# Notebook: a nanobody against the odorant binding protein OBP17

## The target and its site

The target is OBP17, an odorant binding protein from the gall midge group Cecidomyiini; the chain used may be one domain of it. Proteins of this family typically carry small, greasy odor molecules.

Target sequence: MNGMKGLLIFAVLLNCFNGIYSSLSVEELTQMMTSFRVQCQAQTGASDDLIDGINVGQFPRDQNLMCYINCLLTMMRMIRKGKFNSELAVKNINMFLPEFMREEWLRGVAACKDHGEDIVDQCERIYSKIECFSRNNEHFIFP

The binder is a nanobody, a single antibody domain that reaches its target mainly through three loops, CDR1, CDR2 and CDR3. Its residues are numbered sequentially along the chain shown.

Starting binder: EVQLVESGGGLVQAGGSLRLSCVASGITEDNPMMAWYRQPPGNERDWVATIIGGLTFYADSVKGRFTVSRDNAKNTLYLQMNSLEPEDTATYYCWDFENDIWGQGTLVTVSS

Structure prediction before any mutation:
Amino acid sequence: MNGMKGLLIFAVLLNCFNGIYSSLSVEELTQMMTSFRVQCQAQTGASDDLIDGINVGQFPRDQNLMCYINCLLTMMRMIRKGKFNSELAVKNINMFLPEFMREEWLRGVAACKDHGEDIVDQCERIYSKIECFSRNNEHFIFP
Amino acid sequence: EVQLVESGGGLVQAGGSLRLSCVASGITEDNPMMAWYRQPPGNERDWVATIIGGLTFYADSVKGRFTVSRDNAKNTLYLQMNSLEPEDTATYYCWDFENDIWGQGTLVTVSS
Repeated sequence: MNGMKGLLIFAVLLNCFNGIYSSLSVEELTQMMTSFRVQCQAQTGASDDLIDGINVGQFPRDQNLMCYINCLLTMMRMIRKGKFNSELAVKNINMFLPEFMREEWLRGVAACKDHGEDIVDQCERIYSKIECFSRNNEHFIFP
Repeated sequence: EVQLVESGGGLVQAGGSLRLSCVASGITEDNPMMAWYRQPPGNERDWVATIIGGLTFYADSVKGRFTVSRDNAKNTLYLQMNSLEPEDTATYYCWDFENDIWGQGTLVTVSS
């Protein structure tokens, strides 16, 4: 799947959820997610092909890709003091995802929040959680 | 305890400029996700601008006229508003994502 298509689908899904804290248009959401991707790709060197492969279940142990995922979650404020923060992740899901997706995504967070905690490298640890989440969520879409 | 206090609102003529400040206390993150929202009289609260890790994002209605910035040393979020229009009249609120905390707001009135 093209990375731009994945970003567009993600932005469209977020736009279907109008909480009191978000009234962004699809275009505004797409710009934000594109900016995160561009910044994290520049910072880590992850290729478009590797990033796009995540949305079709491909999780190779590429350090650039692993650190790209860590960068993305950091930009989205799901990482606090170098560690995944499930409370912030739950807040993100409840604020931005459509109601029909929330229960499944919340279960995925609960199933995977402690996955890989013995892994020393932060990028690898965060990446293992996202891989776990992707296998515990049928409607997984990654920007 | 996280607290946000907005200031800098007031009455300004159309075409004028104004700078809003939001002083944050209790935020320990180096690059918090923070935003400005505004609520026009009798209307819902609308998103204006967001700053995340040095990146800035703007609503289409204010792009090119407003600039959001943050001074990490002073723990202060700014909104520089130029070329103000009567439609910019609103109470402006500062928001912190991680703590879901709002300030009390500062009123901006733009007269024609």

Every structure here is modelled, and every change in binding is computed, not measured at the bench.

The site on the target mixes two characters. Helices offer greasy side chains, among them the target's M32, F36, M75, M95 and F96. Close by sit positive charges: R77, R80 and K91. In the starting model, the binder's CDR2 lies on the greasy part through I52, L55 and F57. Its CDR3 brings F97 to the target's R77, K91, N92, M95 and F96, while E98 pairs with R77 and R80. From CDR1, M33 rests on R77. Each round below changes the template, meaning the best design so far.

## CDR2 and CDR3 on the helices and the positive patch

The first round tests I52W in CDR2. Probably, I52W leaves the binder binding the target just as tightly, by prediction, so the template stays as it is. The old I52 touches only the target's F36. The new W52 spreads over M32, F36, M76, R77 and F96, and its side chain hydrogen-bonds to the backbone of M75. Meanwhile the binder's L55 loses its contact with M75. A large aromatic suits this greasy surface, yet the extra contact brings no clear predicted gain here, and the contacts don't say why.

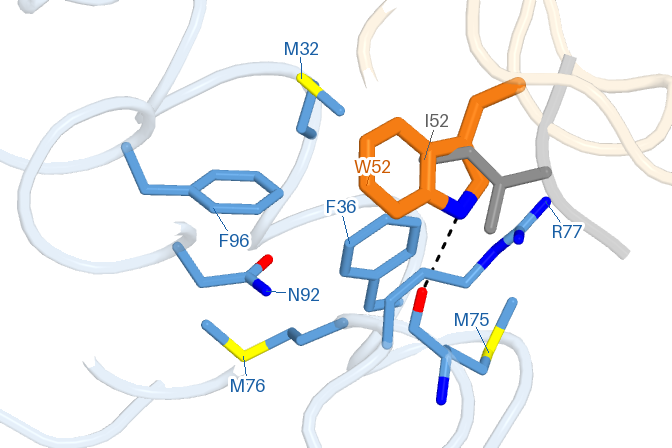
Close-up of I52W near the target's M32, F36, M75, M76, R77, N92 and F96, with the old side chain in gray, the new one in orange and the target in blue. Here and below, any dashes link polar atoms that lie close in one sampled model; a bond that most other predictions lack is treated as absent in the text.

The next round joins a CDR2 mutation to a CDR3 one, F57A/F97Y. Flag on F57A/F97Y: possible affinity loss, as predicted, and the template is kept. F57 had covered the target's M32, S35 and F36, and F97 had covered R77, K91, N92, M95 and F96. The model of the variant is too uncertain to read new contacts from. Alanine is much smaller than phenylalanine, so lost greasy contact may contribute, but the two mutations can't be separated.

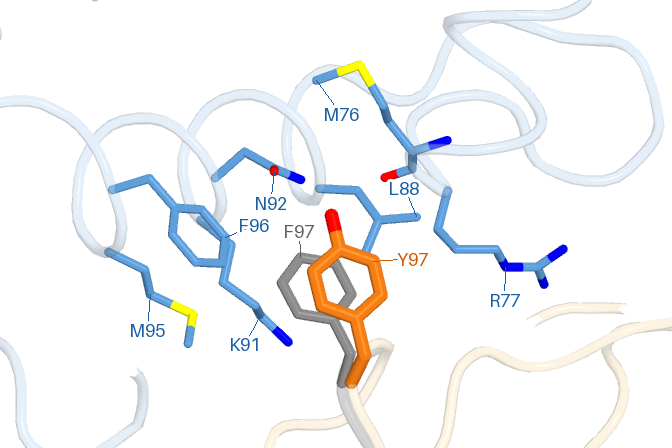
Close-up of F97Y, laid onto the earlier design's pose, near the target's M76, R77, L88, K91, N92, M95 and F96.

Now the acid in CDR3 is shortened, with E98D. When E98D is introduced into the template, predicted binding is left essentially unchanged, and E98 stays. The original E98 forms salt bridges with the target's R77 and R80, leans on L88 and makes a backbone hydrogen bond to K91. D98 keeps the salt bridge with R77, and its backbone now bonds to R80 instead. The retained negative charge probably accounts for the small effect.

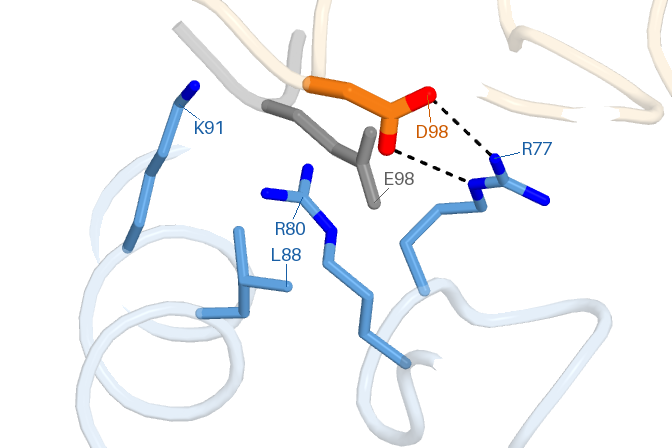
Close-up of E98D near the target's R77, R80, L88 and K91.

Back in CDR2, the round is L55N/F57R. Probably, L55N/F57R leaves the binder binding the target much less tightly, according to the prediction; the template stands. L55 had touched the target's S35, F36, Q39 and M75, beside F57 on M32, S35 and F36. No trustworthy placement emerges for the new side chains. Swapping two greasy residues for a polar one and a charged one likely suits this surface poorly, though either could be the main culprit.

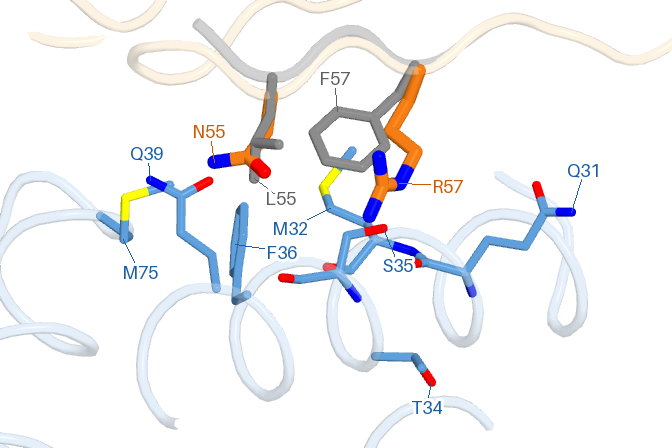
Close-up of L55N and F57R, laid onto the earlier design's pose, near the target's Q31, M32, T34, S35, F36, Q39 and M75.

E98 returns, this time as E98A. Flag on E98A: possible affinity loss, and a large one by prediction, so E98 remains in the template. The glutamate's salt bridges with the target's R77 and R80 can't be made by alanine, which has no charge. Although the variant's own interface is not modelled reliably, the contrast with E98D suggests that the negative charge matters here.

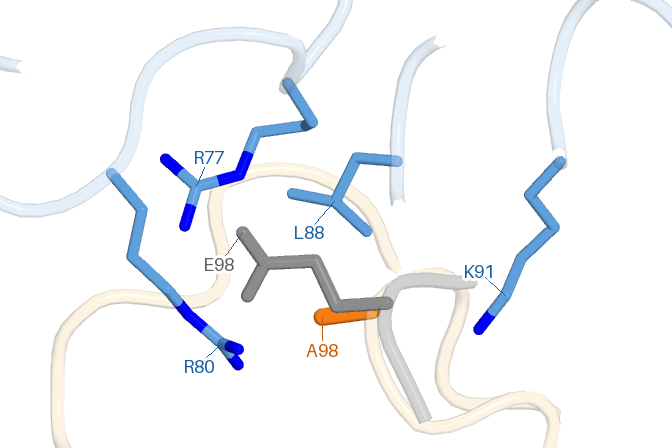
Close-up of E98A, laid onto the earlier design's pose, near the target's R77, R80, L88 and K91.

Two positions along in CDR3, the mutation is D100E. When D100E is introduced into the template, predicted binding is strongly weakened, and D100 is retained. In the template, D100 hydrogen-bonds to the target's Y21. Glutamate has the same charge and is only slightly longer, but its interface can't be modelled with confidence. Charge alone evidently doesn't settle the matter, and the contacts don't explain so large a drop.

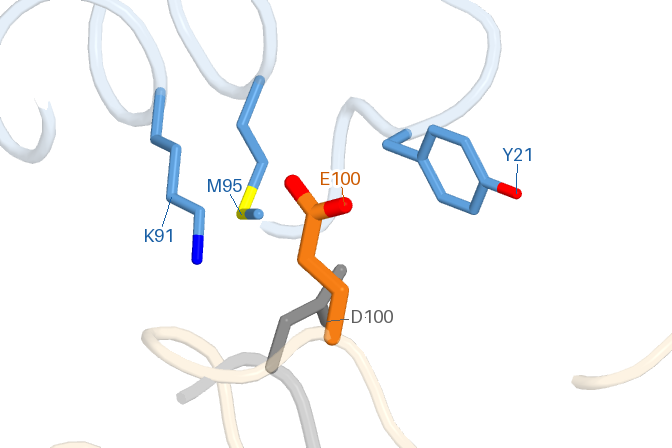
Close-up of D100E near the target's Y21, K91 and M95.

The same mutation is then paired with another in CDR3, as F97Y/D100E. Probably, F97Y/D100E leaves the binder binding the target far less tightly, again a prediction, and neither mutation is carried forward. F97's broad contact with the target's R77, K91, N92, M95 and F96 and D100's bond to Y21 are both put at risk, with no dependable new contacts to report. Since D100E alone already gives a large predicted loss, this round says little about F97Y.

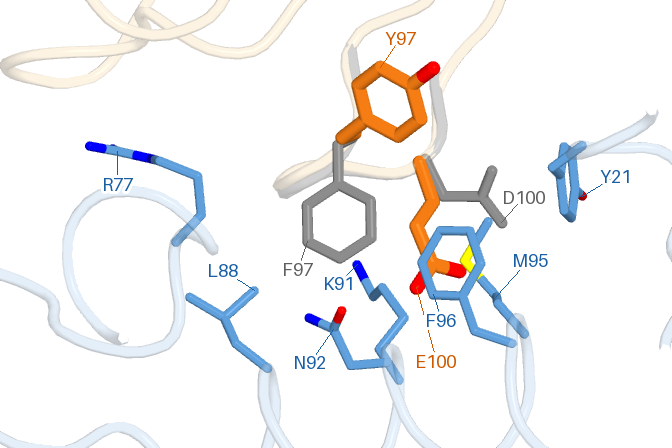
Close-up of F97Y and D100E, laid onto the earlier design's pose, near the target's Y21, R77, L88, K91, N92, M95 and F96.

## CDR1 and its neighbors

Attention moves to CDR1, with A35L. Flag on A35L: possible affinity gain, a clear one by prediction, and L35 enters the template. A35 makes no steady contact with the target, whereas L35 reaches F96. There is a price elsewhere: the binder's F97 leaves the target's M95, and E98 gives up its backbone bond to K91. A larger greasy side chain meeting a greasy aromatic ring is a plausible reason for the gain.

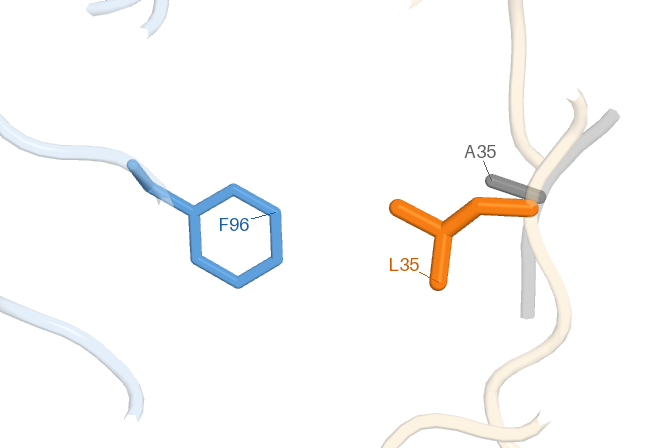
Close-up of A35L near the target's F96.

Starting from that new template, the round is N31G/L35I. When N31G/L35I is introduced, predicted binding is weakened, so N31 and L35 both stay. Position 31 holds the target's R77 through its backbone, and G31 still does. I35, however, has only a marginal contact with F96, and the binder's L55 loses S35. The weaker greasy contact at position 35 may be the reason, but N31G can't be cleared of blame.

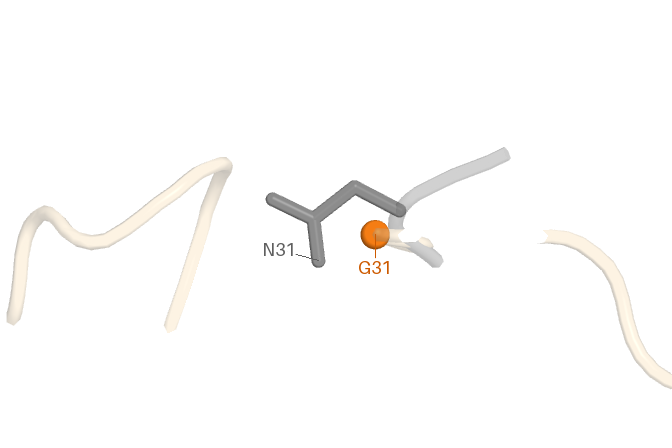
Close-up of N31G, with no target residue close enough to be drawn.

The following round reaches across CDR2 and CDR3 with I52F/D100L. Probably, I52F/D100L leaves the binder binding the target much less tightly, in the prediction's view, and the template holds. There, I52 touches the target's F36 and D100 now lies against K91. Neither replacement has a reliable modelled position. Leucine removes the negative charge near K91, which may hurt, but the share owed to I52F is unknown.

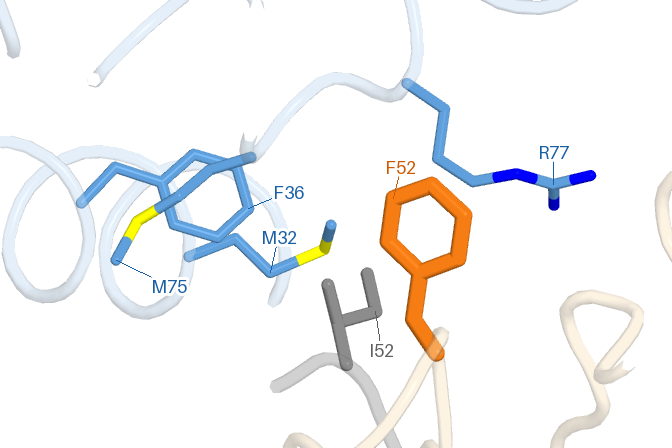
Close-up of I52F near the target's M32, F36, M75 and R77.

In CDR1 again, the mutation is M33K. Flag on M33K: possible affinity loss, large by prediction, and M33 is kept. The methionine lies against the target's R77 and F96. Lysine brings a positive charge toward a positively charged arginine, so repulsion is a likely reason, even though the variant's contacts can't be read with confidence.

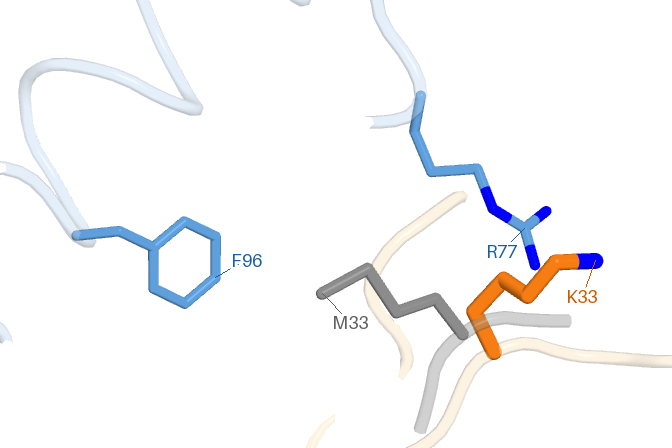
Close-up of M33K, laid onto the earlier design's pose, near the target's R77 and F96.

## CDR1 and CDR2 together

Here a CDR1 acid and the CDR2 tryptophan change at once, as E29D/I52W. When E29D/I52W is introduced into the template, predicted binding is improved, and both mutations are carried forward. E29 had no steady partner in this template; D29 forms a salt bridge with the target's R77. W52 replaces I52's single contact with F36 by contacts with M32, F36, M76, R77, N92 and F96, plus a side-chain hydrogen bond to the backbone of M75. The binder also shifts on the target, losing the backbone bond from N31 to R77. Opposite charges and wide aromatic contact both fit the gain, but it belongs to the pair.

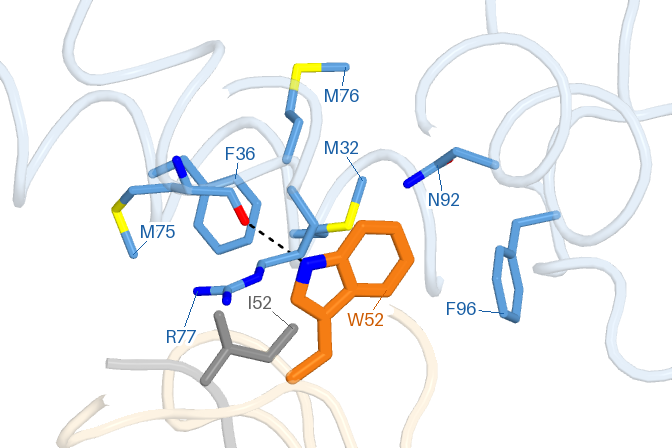
Close-up of I52W near the target's M32, F36, M75, M76, R77, N92 and F96.

On this updated template, the round is L35E/F57N. Probably, L35E/F57N leaves the binder binding the target less tightly, as modelled, and L35 and F57 are retained. E35 trades the greasy contact with F96 for a salt bridge with the target's K91. N57 leaves L24 and E28 for M95, where its side chain hydrogen-bonds to the backbone. The pose moves again, and W52 loses its bond to M75 and its contact with N92. New polar bonds perhaps don't repay the lost greasy contact, though the two mutations remain entangled.

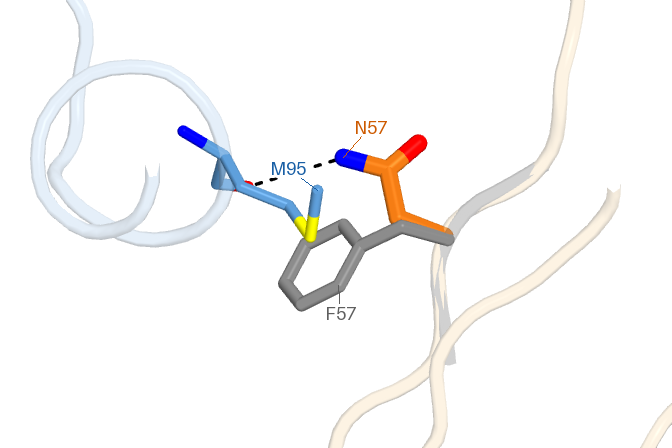
Close-up of F57N near the target's M95, with the old binder laid onto the new pose.

CDR3 is revisited with D100S. Flag on D100S: possible affinity loss, a large one by prediction, and D100 stays put. In this template the aspartate has only a slight contact with the target's K91, and serine's placement is uncertain. Serine lacks the negative charge, but so faint a contact doesn't explain the size of the drop.

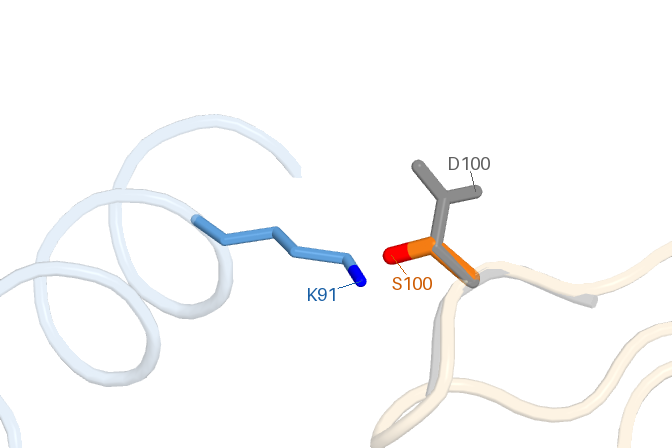
Close-up of D100S, laid onto the earlier design's pose, near the target's K91.

The last round combines M33L in CDR1 with G54D in CDR2. When M33L/G54D is introduced into the template, predicted binding is improved, and both mutations are kept. L33 rests on the target's R77 and F96 just as M33 did. Neither G54 nor D54 has a steady contact with the target, while neighboring G53 loses its backbone bond to Q39. The contacts don't explain the gain, and neither mutation can claim it alone.

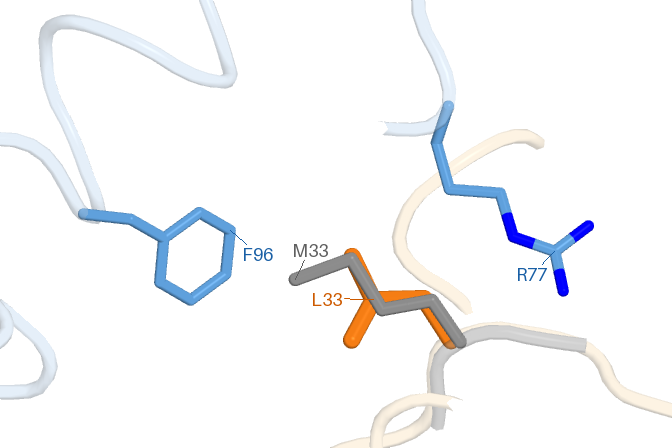
Close-up of M33L near the target's R77 and F96.

The best design overall is therefore the one from this last round, carrying E29D, M33L, A35L, I52W and G54D. It is predicted to bind far better than the start, with a confidently modelled interface.

Final binder: EVQLVESGGGLVQAGGSLRLSCVASGITDDNPLMLWYRQPPGNERDWVATIWGDLTFYADSVKGRFTVSRDNAKNTLYLQMNSLEPEDTATYYCWDFENDIWGQGTLVTVSS

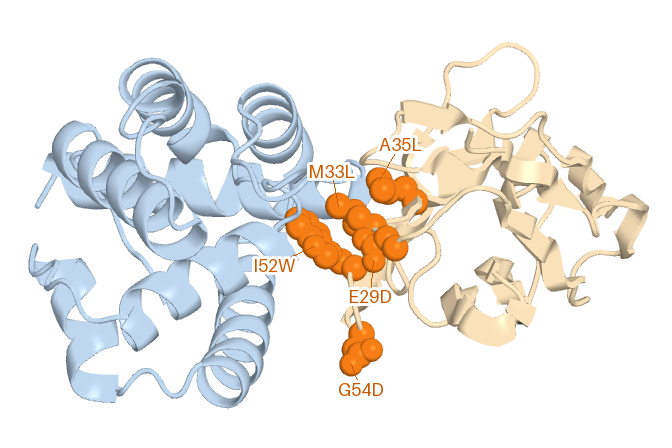
The whole final complex, with the target in pale blue, the binder in pale orange and the side chains that differ from the start as orange spheres.

## What this target wants from a binder

The predictions favor greasy side chains over the target's helices. At position 35, leucine against F96 is the best supported choice: it improves on alanine by itself, while isoleucine and glutamate appear only in weaker pairs. At 33, methionine and leucine both fit beside R77 and F96, and lysine is best avoided. At 52, tryptophan covers the most surface, but it is neutral in the starting design and joins a gain only alongside E29D, so its value may depend on context.

L55 and F57 are worth keeping greasy, since every pair that replaces them is predicted to bind less well, though no round tests either alone. F97 deserves the same caution: it covers much of the site, and tyrosine there was tried only in company.

The positive patch calls for acids. At 98, glutamate or aspartate serves about equally well in the starting design, and alanine does not. At 29, aspartate can pair with R77, with its credit shared. D100 is best left alone: even glutamate is predicted to cost a lot, for reasons the contacts don't reveal. Position 31 works through its backbone, so its side chain may matter less, but that remains untested by itself.